Mutations in an antibody Fv designed against a heavy metal-binding domain-containing protein

The target was a heavy metal-binding domain-containing protein from Pseudomonadota: MSVLITTTSNLEGKRITKYLGIVTGEASAEVALMATASSDKPAPGFADAYHKAIPGVRDNALRGAMQGAEHVGANAIIGTAVNYIIHGSGKGMVMVTVTGTAVVFEPL

The starting Fv, numbered sequentially along each chain, was: VH: EVQLQESGPGLVKPSETLSLTCTVSGFSVSSYRVSWVRQPPGKGLEWLGVMGISGFTNYNSVFKSRLTISKDNSKNQVSLKLSSVTAADTAVYYCARIAREGLGLDYWGQGTLVTVSS VL: DIVLTQSPDSLAVSLGERATINCRASESLLKNGNNFLHWFQQKPGQPPKLLIYRADERASGIPDRFSGSGSRTDFTLTISSLQAEDVAVYYCHQSAPYIQTFGGGTKVEIK

Computed backbone of the complex, before any changes:
Amino acid sequence: MSVLITTTSNLEGKRITKYLGIVTGEASAEVALMATASSDKPAPGFADAYHKAIPGVRDNALRGAMQGAEHVGANAIIGTAVNYIIHGSGKGMVMVTVTGTAVVFEPL
Amino acid sequence: EVQLQESGPGLVKPSETLSLTCTVSGFSVSSYRVSWVRQPPGKGLEWLGVMGISGFTNYNSVFKSRLTISKDNSKNQVSLKLSSVTAADTAVYYCARIAREGLGLDYWGQGTLVTVSS
Amino acid sequence: DIVLTQSPDSLAVSLGERATINCRASESLLKNGNNFLHWFQQKPGQPPKLLIYRADERASGIPDRFSGSGSRTDFTLTISSLQAEDVAVYYCHQSAPYIQTFGGGTKVEIK
Repeated sequence: MSVLITTTSNLEGKRITKYLGIVTGEASAEVALMATASSDKPAPGFADAYHKAIPGVRDNALRGAMQGAEHVGANAIIGTAVNYIIHGSGKGMVMVTVTGTAVVFEPL
Repeated sequence: EVQLQESGPGLVKPSETLSLTCTVSGFSVSSYRVSWVRQPPGKGLEWLGVMGISGFTNYNSVFKSRLTISKDNSKNQVSLKLSSVTAADTAVYYCARIAREGLGLDYWGQGTLVTVSS
Repeated sequence: DIVLTQSPDSLAVSLGERATINCRASESLLKNGNNFLHWFQQKPGQPPKLLIYRADERASGIPDRFSGSGSRTDFTLTISSLQAEDVAVYYCHQSAPYIQTFGGGTKVEIK
């Protein structure tokens, strides 16, 4: 069973038997902020470039948190927060961080 | 009853790939991590790597370039491949379960001797 | 990778006397309030057997003459009254970071 990740502080219908501390995951990527296009219209702006990059970076950050939780013996992360950080000028950079509490749960 | 059993060829030629399978029962490889550990004759224990619940792997830095650990959840098996073997890779190879509570290696297979020769 | 240094390499102890084995880690093994240091016993021709997990917790079925102590980088396995069946090699093992390691082992014999 893979690690369950949730933003809630509880797991309805389950019993949390152990709290294993804070886990984190982080990922970042440079975003190519290109203005050129091959059509009659101008290339997309900053928002489009960031929107294209974010899902992959977020997935990597979540997988990092999952690996950390698994490493300490957890089967879930509760109270999970996902944060987005935009850095720099010229070359764009997006960073996603994930934090949460690693726990062990069992069925009631 | 929790059990782990290593299987594979006992003799491997130099430069070839060593392949082993750990078949487990009494628990699922989708719920527990499994480590590979080896022991050269007369020597200490060497941690090789781990197969995680979600498919993540971590490898001993010394072996990382030659080592692949994989699993098949449906067959309840974890496999080890070590490429480009030499006589130094002759050892007893164990698979062991990582306990969810305590994180020790609580159940071990019997081990299988792999000899790298001629 | 974290290096675990066991001392002594070998130890001879009279029956009924105390045996003490040390394990020193090159980095702290304390993570989220837990010390990820484990102790194993290995007799000839057998796989290792878990004795102590998380520095000081006895595994199921392990006699109470075995105890662990220590924190962060310095850990001790104590056999309070050595029995004949305790003749074995003892290893420490750490699982704090993703890459795990074993100590070099300590051979315990009857004096």

All structures and effects described here were computed, and none was confirmed by experiment.

Step 1 combined heavy Gly52Ser with light Lys31Gln/Tyr98Trp. Gly52 had grazed target Glu70 and Lys31 had no lasting contact, while Tyr98 lay against target Gln67, Gly68 and His71 and hydrogen-bonded to the Gly68 backbone. The variant was predicted to bind far worse than the start. It could not be placed reliably, possibly because tryptophan is bulkier than tyrosine and lacks its hydroxyl.

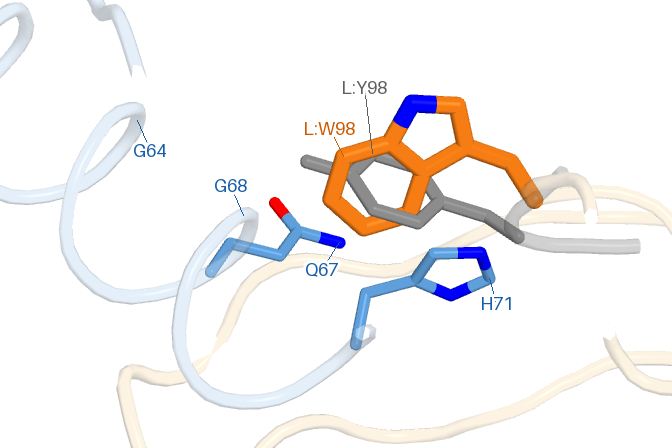
Light Tyr98Trp beside target Gln67, Gly68 and His71, with the old side chain gray, the new one orange and target residues blue. In every panel, a dashed line is a polar contact in that particular model; a bond that most other predictions lack is treated as absent in the text.

Step 2 introduced heavy Phe56Asn and light Lys31Gln/Asn32Leu/Ala96Ser. Phe56 had covered target Arg63, Met66 and Gln67, Asn32 had hydrogen-bonded to the target Leu20 backbone, and the Ala96 backbone to target His71. A large predicted loss followed. The binding mode was unresolved, but a leucine side chain cannot replace an amide's hydrogen bond, which may have contributed.

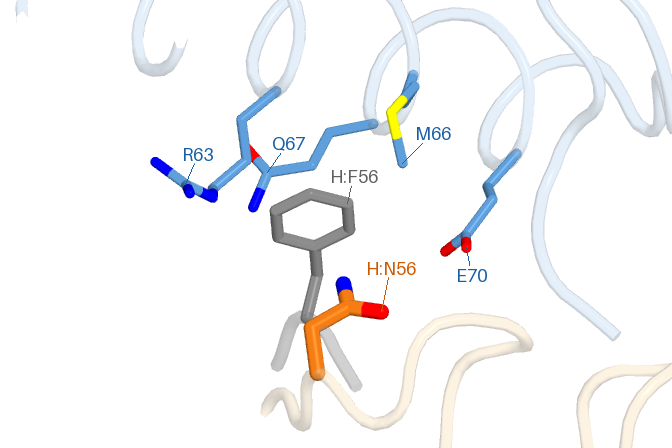
Heavy Phe56Asn beside target Arg63, Met66 and Gln67.

In step 3, heavy Phe56Ile and light Lys31Tyr replaced the same ring and the non-contacting lysine. This design was expected to be a much weaker binder. No dependable complex emerged to show which mutation was responsible.

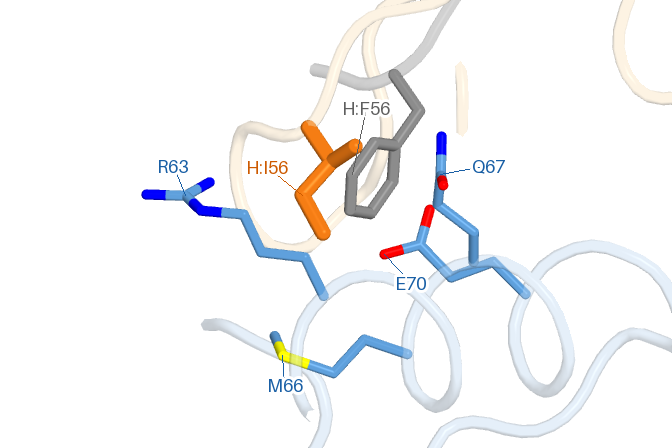
Heavy Phe56Ile beside target Arg63, Met66 and Gln67.

Step 4 made heavy Ser30Val/Arg33Thr/Leu103Asn and light Arg54Tyr. Ser30 had shared a backbone hydrogen bond with target Met1, Arg33 had engaged target Glu70 and His71, Leu103 had rested on target Val72 and Gly73, and Arg54 had sat near target Lys18. The result was a predicted loss. The new contacts were uncertain, although shortening heavy Arg33 and making heavy Leu103 polar plausibly reduced packing.

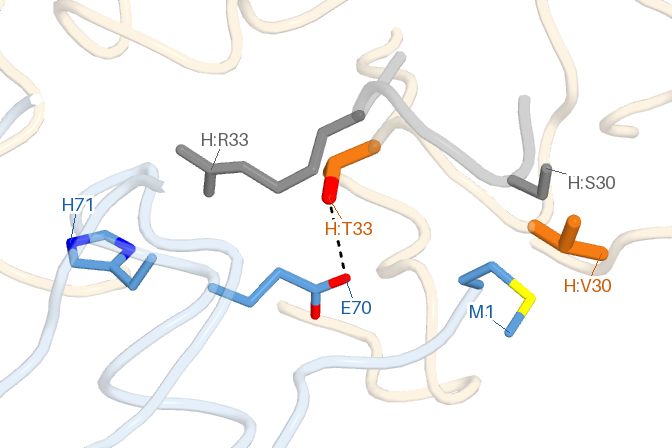
Heavy Ser30Val/Arg33Thr with target Met1, Glu70 and His71.

Heavy Arg33Ser/Ile53Lys and light Tyr98Thr formed step 5. Arg33 and Tyr98 had both leaned on target His71, while Ile53 had contacted target Met1 and, through its backbone, Glu70. The variant was predicted to bind far worse. It found no clear position, perhaps because the short serine and threonine could not enclose the histidine.

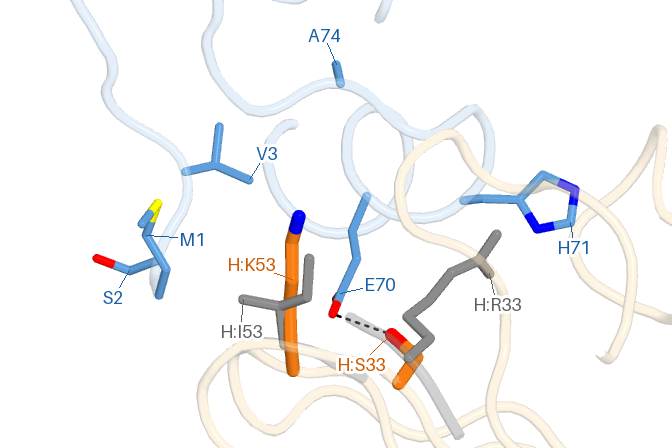
Heavy Arg33Ser/Ile53Lys with target Met1, Glu70 and His71.

Step 6 tested heavy Ser31His/Gly52Arg/Arg100Gln and light Asn32Gly. The heavy residues had only brushed target Met1, Glu70 and Gly73, respectively, whereas Asn32 had met the target strand at Leu20 and Gly21. The predicted loss was large. Removing the strand-binding amide may have mattered, but the model was too uncertain to tell.

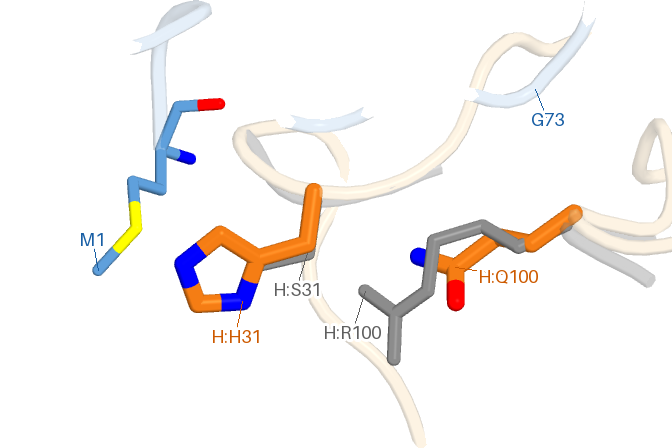
Heavy Ser31His/Arg100Gln, laid onto the earlier design's pose, near target Met1 and Gly73.

Step 7, heavy Arg33Leu/Gly52Ser with light Asn32Ser/Tyr98His, altered residues touching both that strand and the target helix from Gln67 to His71. A much weaker binder was expected. No reliable arrangement was found, and the shorter replacements for arginine, asparagine and tyrosine may have failed to reproduce their hydrogen bonds to the target backbone.

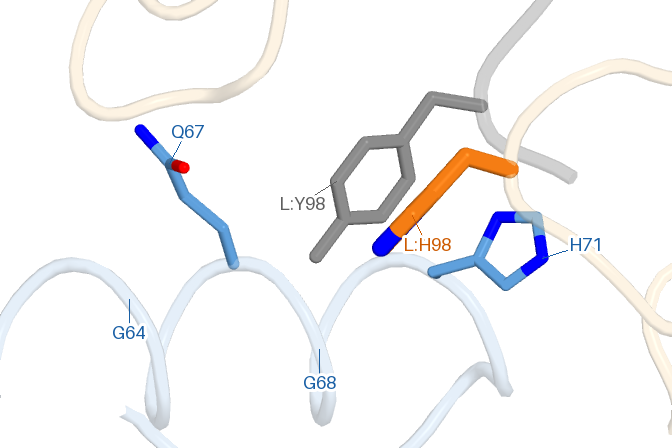
Light Tyr98His beside target Gln67, Gly68 and His71.

Step 8 joined heavy Thr57Leu/Leu103Ala to light Asn32Thr/Ala96Gly. Thr57 had skimmed target Gln67, Leu103 had covered target Val72 and Gly73, and the light residues had hydrogen-bonded to target Leu20 and His71. The design was predicted to bind much worse. Its placement was doubtful, leaving lost hydrophobic cover of target Val72 as one possible cause.

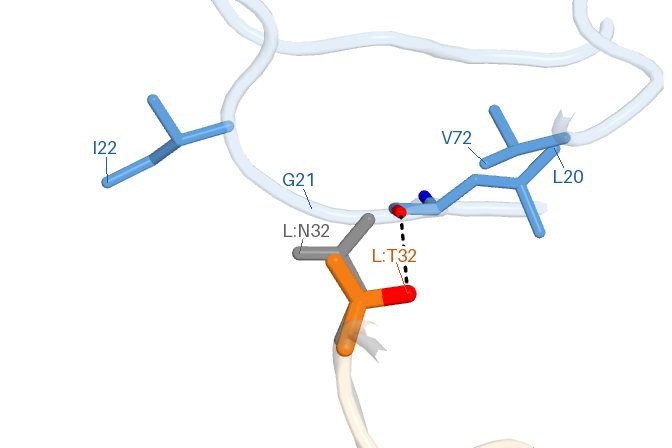
Light Asn32Thr near target Leu20, Gly21 and Ile22.

Step 9 comprised heavy Ser31Arg/Phe56Tyr/Asn58Asp and light Lys31Gln. Ser31 and Lys31 had made little or no contact, Phe56 had lain along the target helix, and Asn58 had hydrogen-bonded to target Gln67. This gave a large predicted loss, leaving the start as the running best. Without a trustworthy complex, the cause remained unexplained.

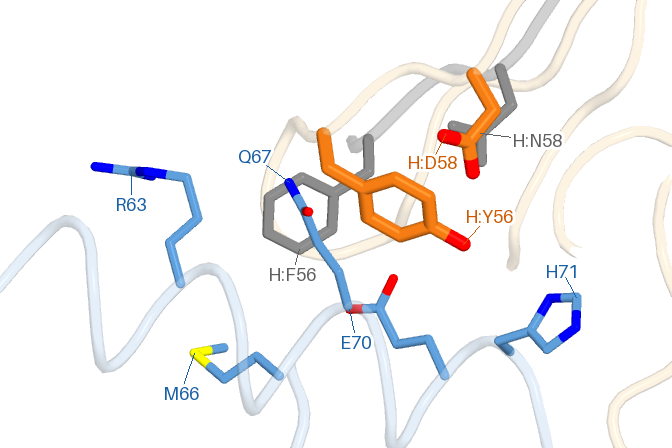
Heavy Phe56Tyr/Asn58Asp with target Arg63, Met66 and Gln67.

Step 10 paired heavy Gly102Lys, at a position without persistent contact, with light Arg54Lys, near the like-charged target Lys18. The variant was predicted to bind better and became the running best. Heavy Lys102 still made no steady contact, and light Lys54 remained near target Lys18. Elsewhere, heavy Arg100 gained a hydrogen bond to the target Met1 backbone, while heavy Arg33 and Phe56 lost packing against target His71 and Met66, respectively. These contacts did not readily explain the gain, which may have reflected a change in loop shape.

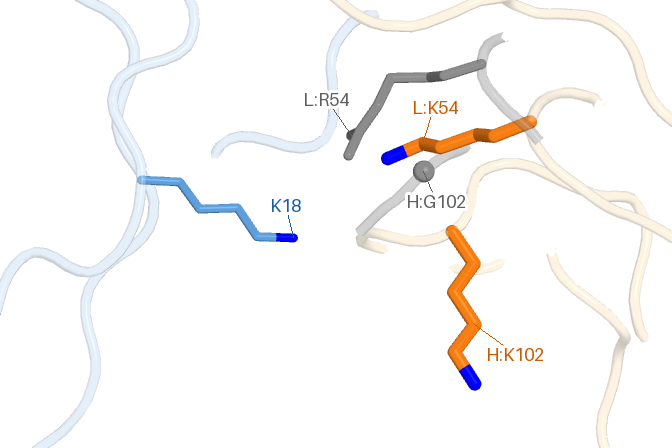
Heavy Gly102Lys and light Arg54Lys with target Lys18.

Step 11 added heavy Gly52Trp/Ser54Ile/Phe56Ile and light Asn32Gln. In the running best, Gly52 had scarcely reached target Glu70, Ser54 had hydrogen-bonded to it and touched target Met66, Phe56 had covered target Arg63, Gly64 and Gln67, and Asn32 had bonded to target Leu20. The combination gave a predicted gain and was carried forward.

Heavy Trp52 now spanned target Gln67, Glu70 and His71. Heavy Ile54 lay against target Arg63 and Met66, its backbone bonding to Arg63 and Glu70, and heavy Ile56 met target Arg63 and Gln67. Light Gln32 hydrogen-bonded to the target Ile22 backbone, and light Phe36 reached target His71, although some contacts lapsed, including that of heavy Arg33 with target Glu70. Filling the space beside the helix with an aromatic ring plausibly helped, but no mutation was isolated. Heavy Phe56Ile had also appeared in step 3, so its partners or the background evidently mattered.

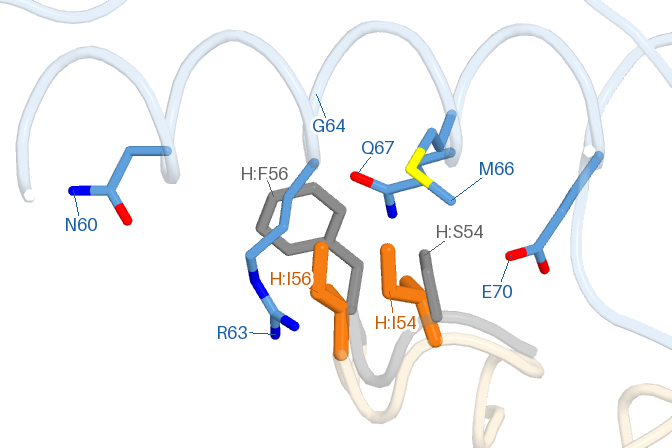
Heavy Ser54Ile/Phe56Ile with target Arg63, Met66, Gln67 and Glu70.

Step 12 made heavy Trp52Phe/Ile53Ser/Ala99Ser. Trp52 had covered target Gln67, Glu70 and His71, Ile53 had pressed against target Ser2 and Glu70, and Ala99 had no stable contact. Expected to be a stronger binder, this design became the running best. Heavy Phe52 reached the same residues with a smaller ring, and heavy Ser53 kept a backbone hydrogen bond to target Glu70 while adding one from its hydroxyl. Heavy Arg33 regained packing against target Glu70 and His71 and bonded to the latter, whereas heavy Ile54 and Arg100 gave up some contacts. A hydroxyl probably suited the carboxylate better than a hydrocarbon, and the smaller ring may have made room for the arginine.

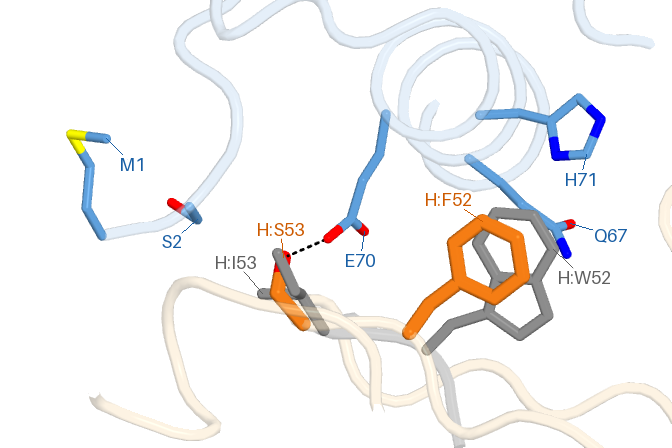
Heavy Trp52Phe/Ile53Ser with target Gln67, Glu70 and His71.

Step 13 introduced heavy Phe52Thr and light Ser95Leu/Tyr98Gln. Both rings had rested on target Gln67 and His71, and the Ser95 backbone had bonded to that histidine. The variant was predicted to bind far worse. Heavy Thr52 hardly reached the helix and light Gln98 lost the packing and hydrogen bond at target Gly68, although light Leu95 added contact with target His71. Losing the aromatic surfaces probably outweighed that addition.

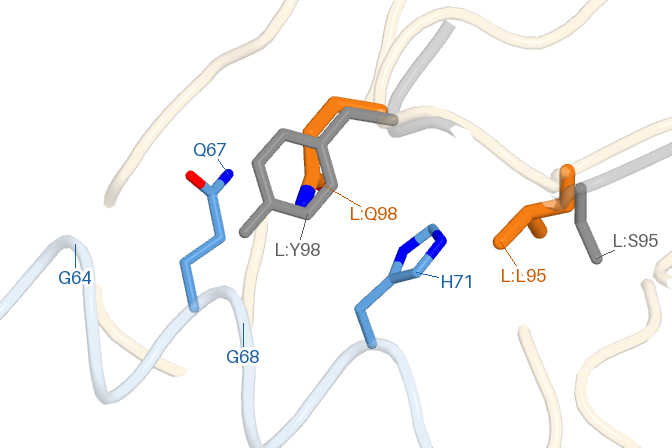
Light Ser95Leu/Tyr98Gln with target Gln67, Gly68 and His71.

In step 14, heavy Ser31Pro/Phe52Tyr/Ser53Asp changed residues that had, respectively, grazed, covered and hydrogen-bonded to target Glu70. A predicted loss resulted. Heavy Pro31 brushed target Ser2, and heavy Tyr52 kept the ring contacts and bonded to target His71, while heavy Arg33 lost its bond to that residue. Heavy Asp53 retained only the backbone bond to target Glu70, suggesting a penalty for replacing a hydrogen-bond donor with a like charge.

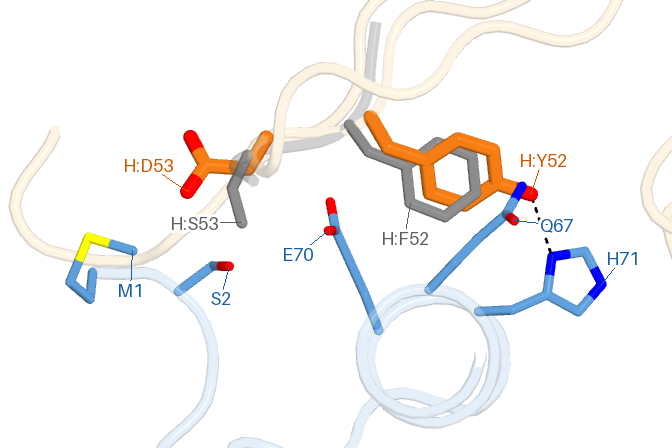
Heavy Phe52Tyr/Ser53Asp with target Gln67, Glu70 and His71.

Step 15 was heavy Arg33Lys/Arg100Tyr/Leu103Ala. Arg33 had both packed against and hydrogen-bonded to target Glu70 and His71, Arg100 had skimmed target Gly73, and Leu103 had covered target Val72. The design was expected to be a much weaker binder. Its contacts could not be assigned, but lysine may have been a poor substitute for the flat guanidinium group, and alanine too small to cover the valine.

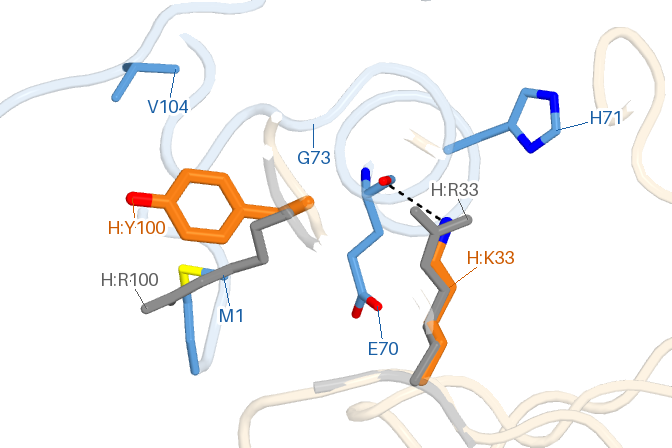
Heavy Arg33Lys/Arg100Tyr with target Glu70, His71 and Gly73.

Step 16 tested heavy Phe52Pro/Glu101Gly/Leu103Asn. Phe52 had lain across the target helix, Glu101 had just reached target Lys18, and Leu103 had rested on target Val72. The outcome was a large predicted loss. Heavy Gly101 and Asn103 hydrogen-bonded to the backbones of target Gly73 and His71, respectively, but heavy Pro52 made no lasting contact and the packing against target Val72 disappeared. The new polar contacts apparently could not replace the lost nonpolar ones.

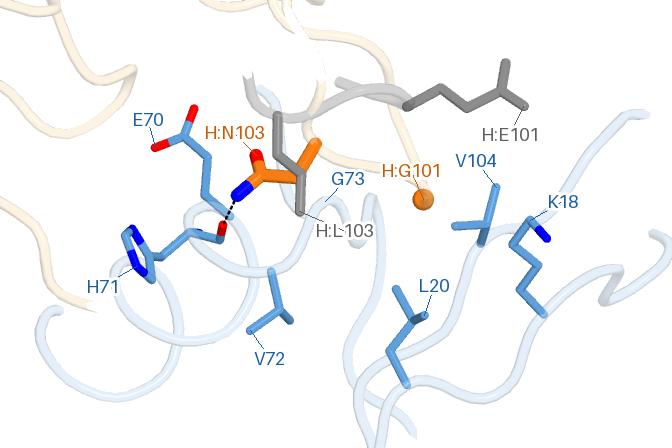
Heavy Glu101Gly/Leu103Asn with target His71, Val72 and Gly73.

Step 17 combined heavy Arg33Lys/Glu101Trp with light Ser95Leu/Tyr98Asp. Glu101 had lain near target Lys18, and the others had all engaged target His71. The variant was predicted to bind much worse. No convincing complex formed, perhaps because the arginine and tyrosine around the histidine were removed together.

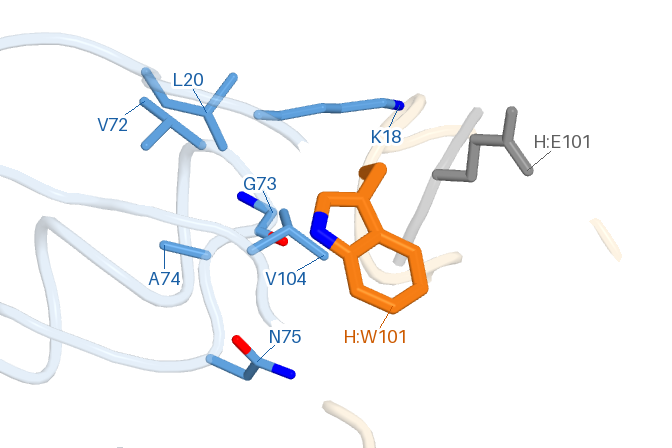
Heavy Glu101Trp, laid onto the earlier design's pose, near target Lys18, Val72 and Gly73.

The best design overall came from step 12 and carried heavy Gly52Phe/Ile53Ser/Ser54Ile/Phe56Ile/Ala99Ser/Gly102Lys and light Asn32Gln/Arg54Lys. It was predicted to bind far better than the start, with moderate confidence in the modelled interface. Its sequence was: VH: EVQLQESGPGLVKPSETLSLTCTVSGFSVSSYRVSWVRQPPGKGLEWLGVMFSIGITNYNSVFKSRLTISKDNSKNQVSLKLSSVTAADTAVYYCARISREKLGLDYWGQGTLVTVSS VL: DIVLTQSPDSLAVSLGERATINCRASESLLKQGNNFLHWFQQKPGQPPKLLIYKADERASGIPDRFSGSGSRTDFTLTISSLQAEDVAVYYCHQSAPYIQTFGGGTKVEIK

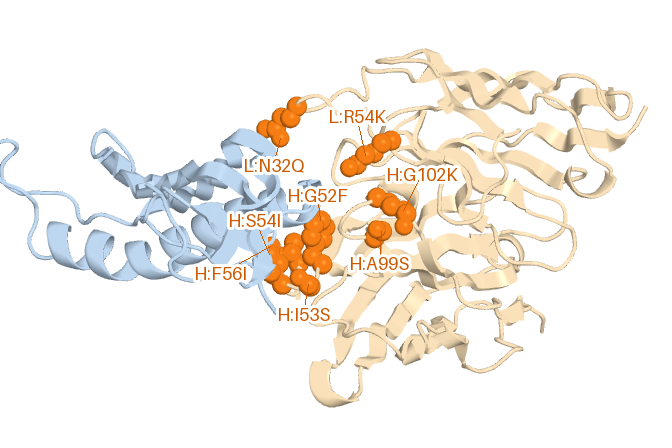
The final complex, with the target pale blue, the binder pale orange and side chains that differ from the start as orange spheres.

The predictions favored a binder that enclosed the target helix around Gln67, Glu70 and His71, using arginine at heavy 33, an aromatic ring such as phenylalanine at heavy 52, and tyrosine at light 98. Serine at heavy 53 and asparagine at heavy 58 supplied hydrogen bonds to target Glu70 and Gln67, and the backbone of light 95 and 96 held target His71. Around this core, the favored design used isoleucines at heavy 54 and 56 against target Arg63, Met66 and Gln67, leucine at heavy 103 over target Val72, and an amide at light 32 reaching the target strand.

The predictions argued against replacing heavy Arg33, even with lysine, or light Tyr98, even with another ring. They also disfavored small residues at heavy 52, an acid at heavy 53 beside target Glu70, and small or polar residues at heavy 103. Because every step changed several residues, these preferences were inferred from combinations.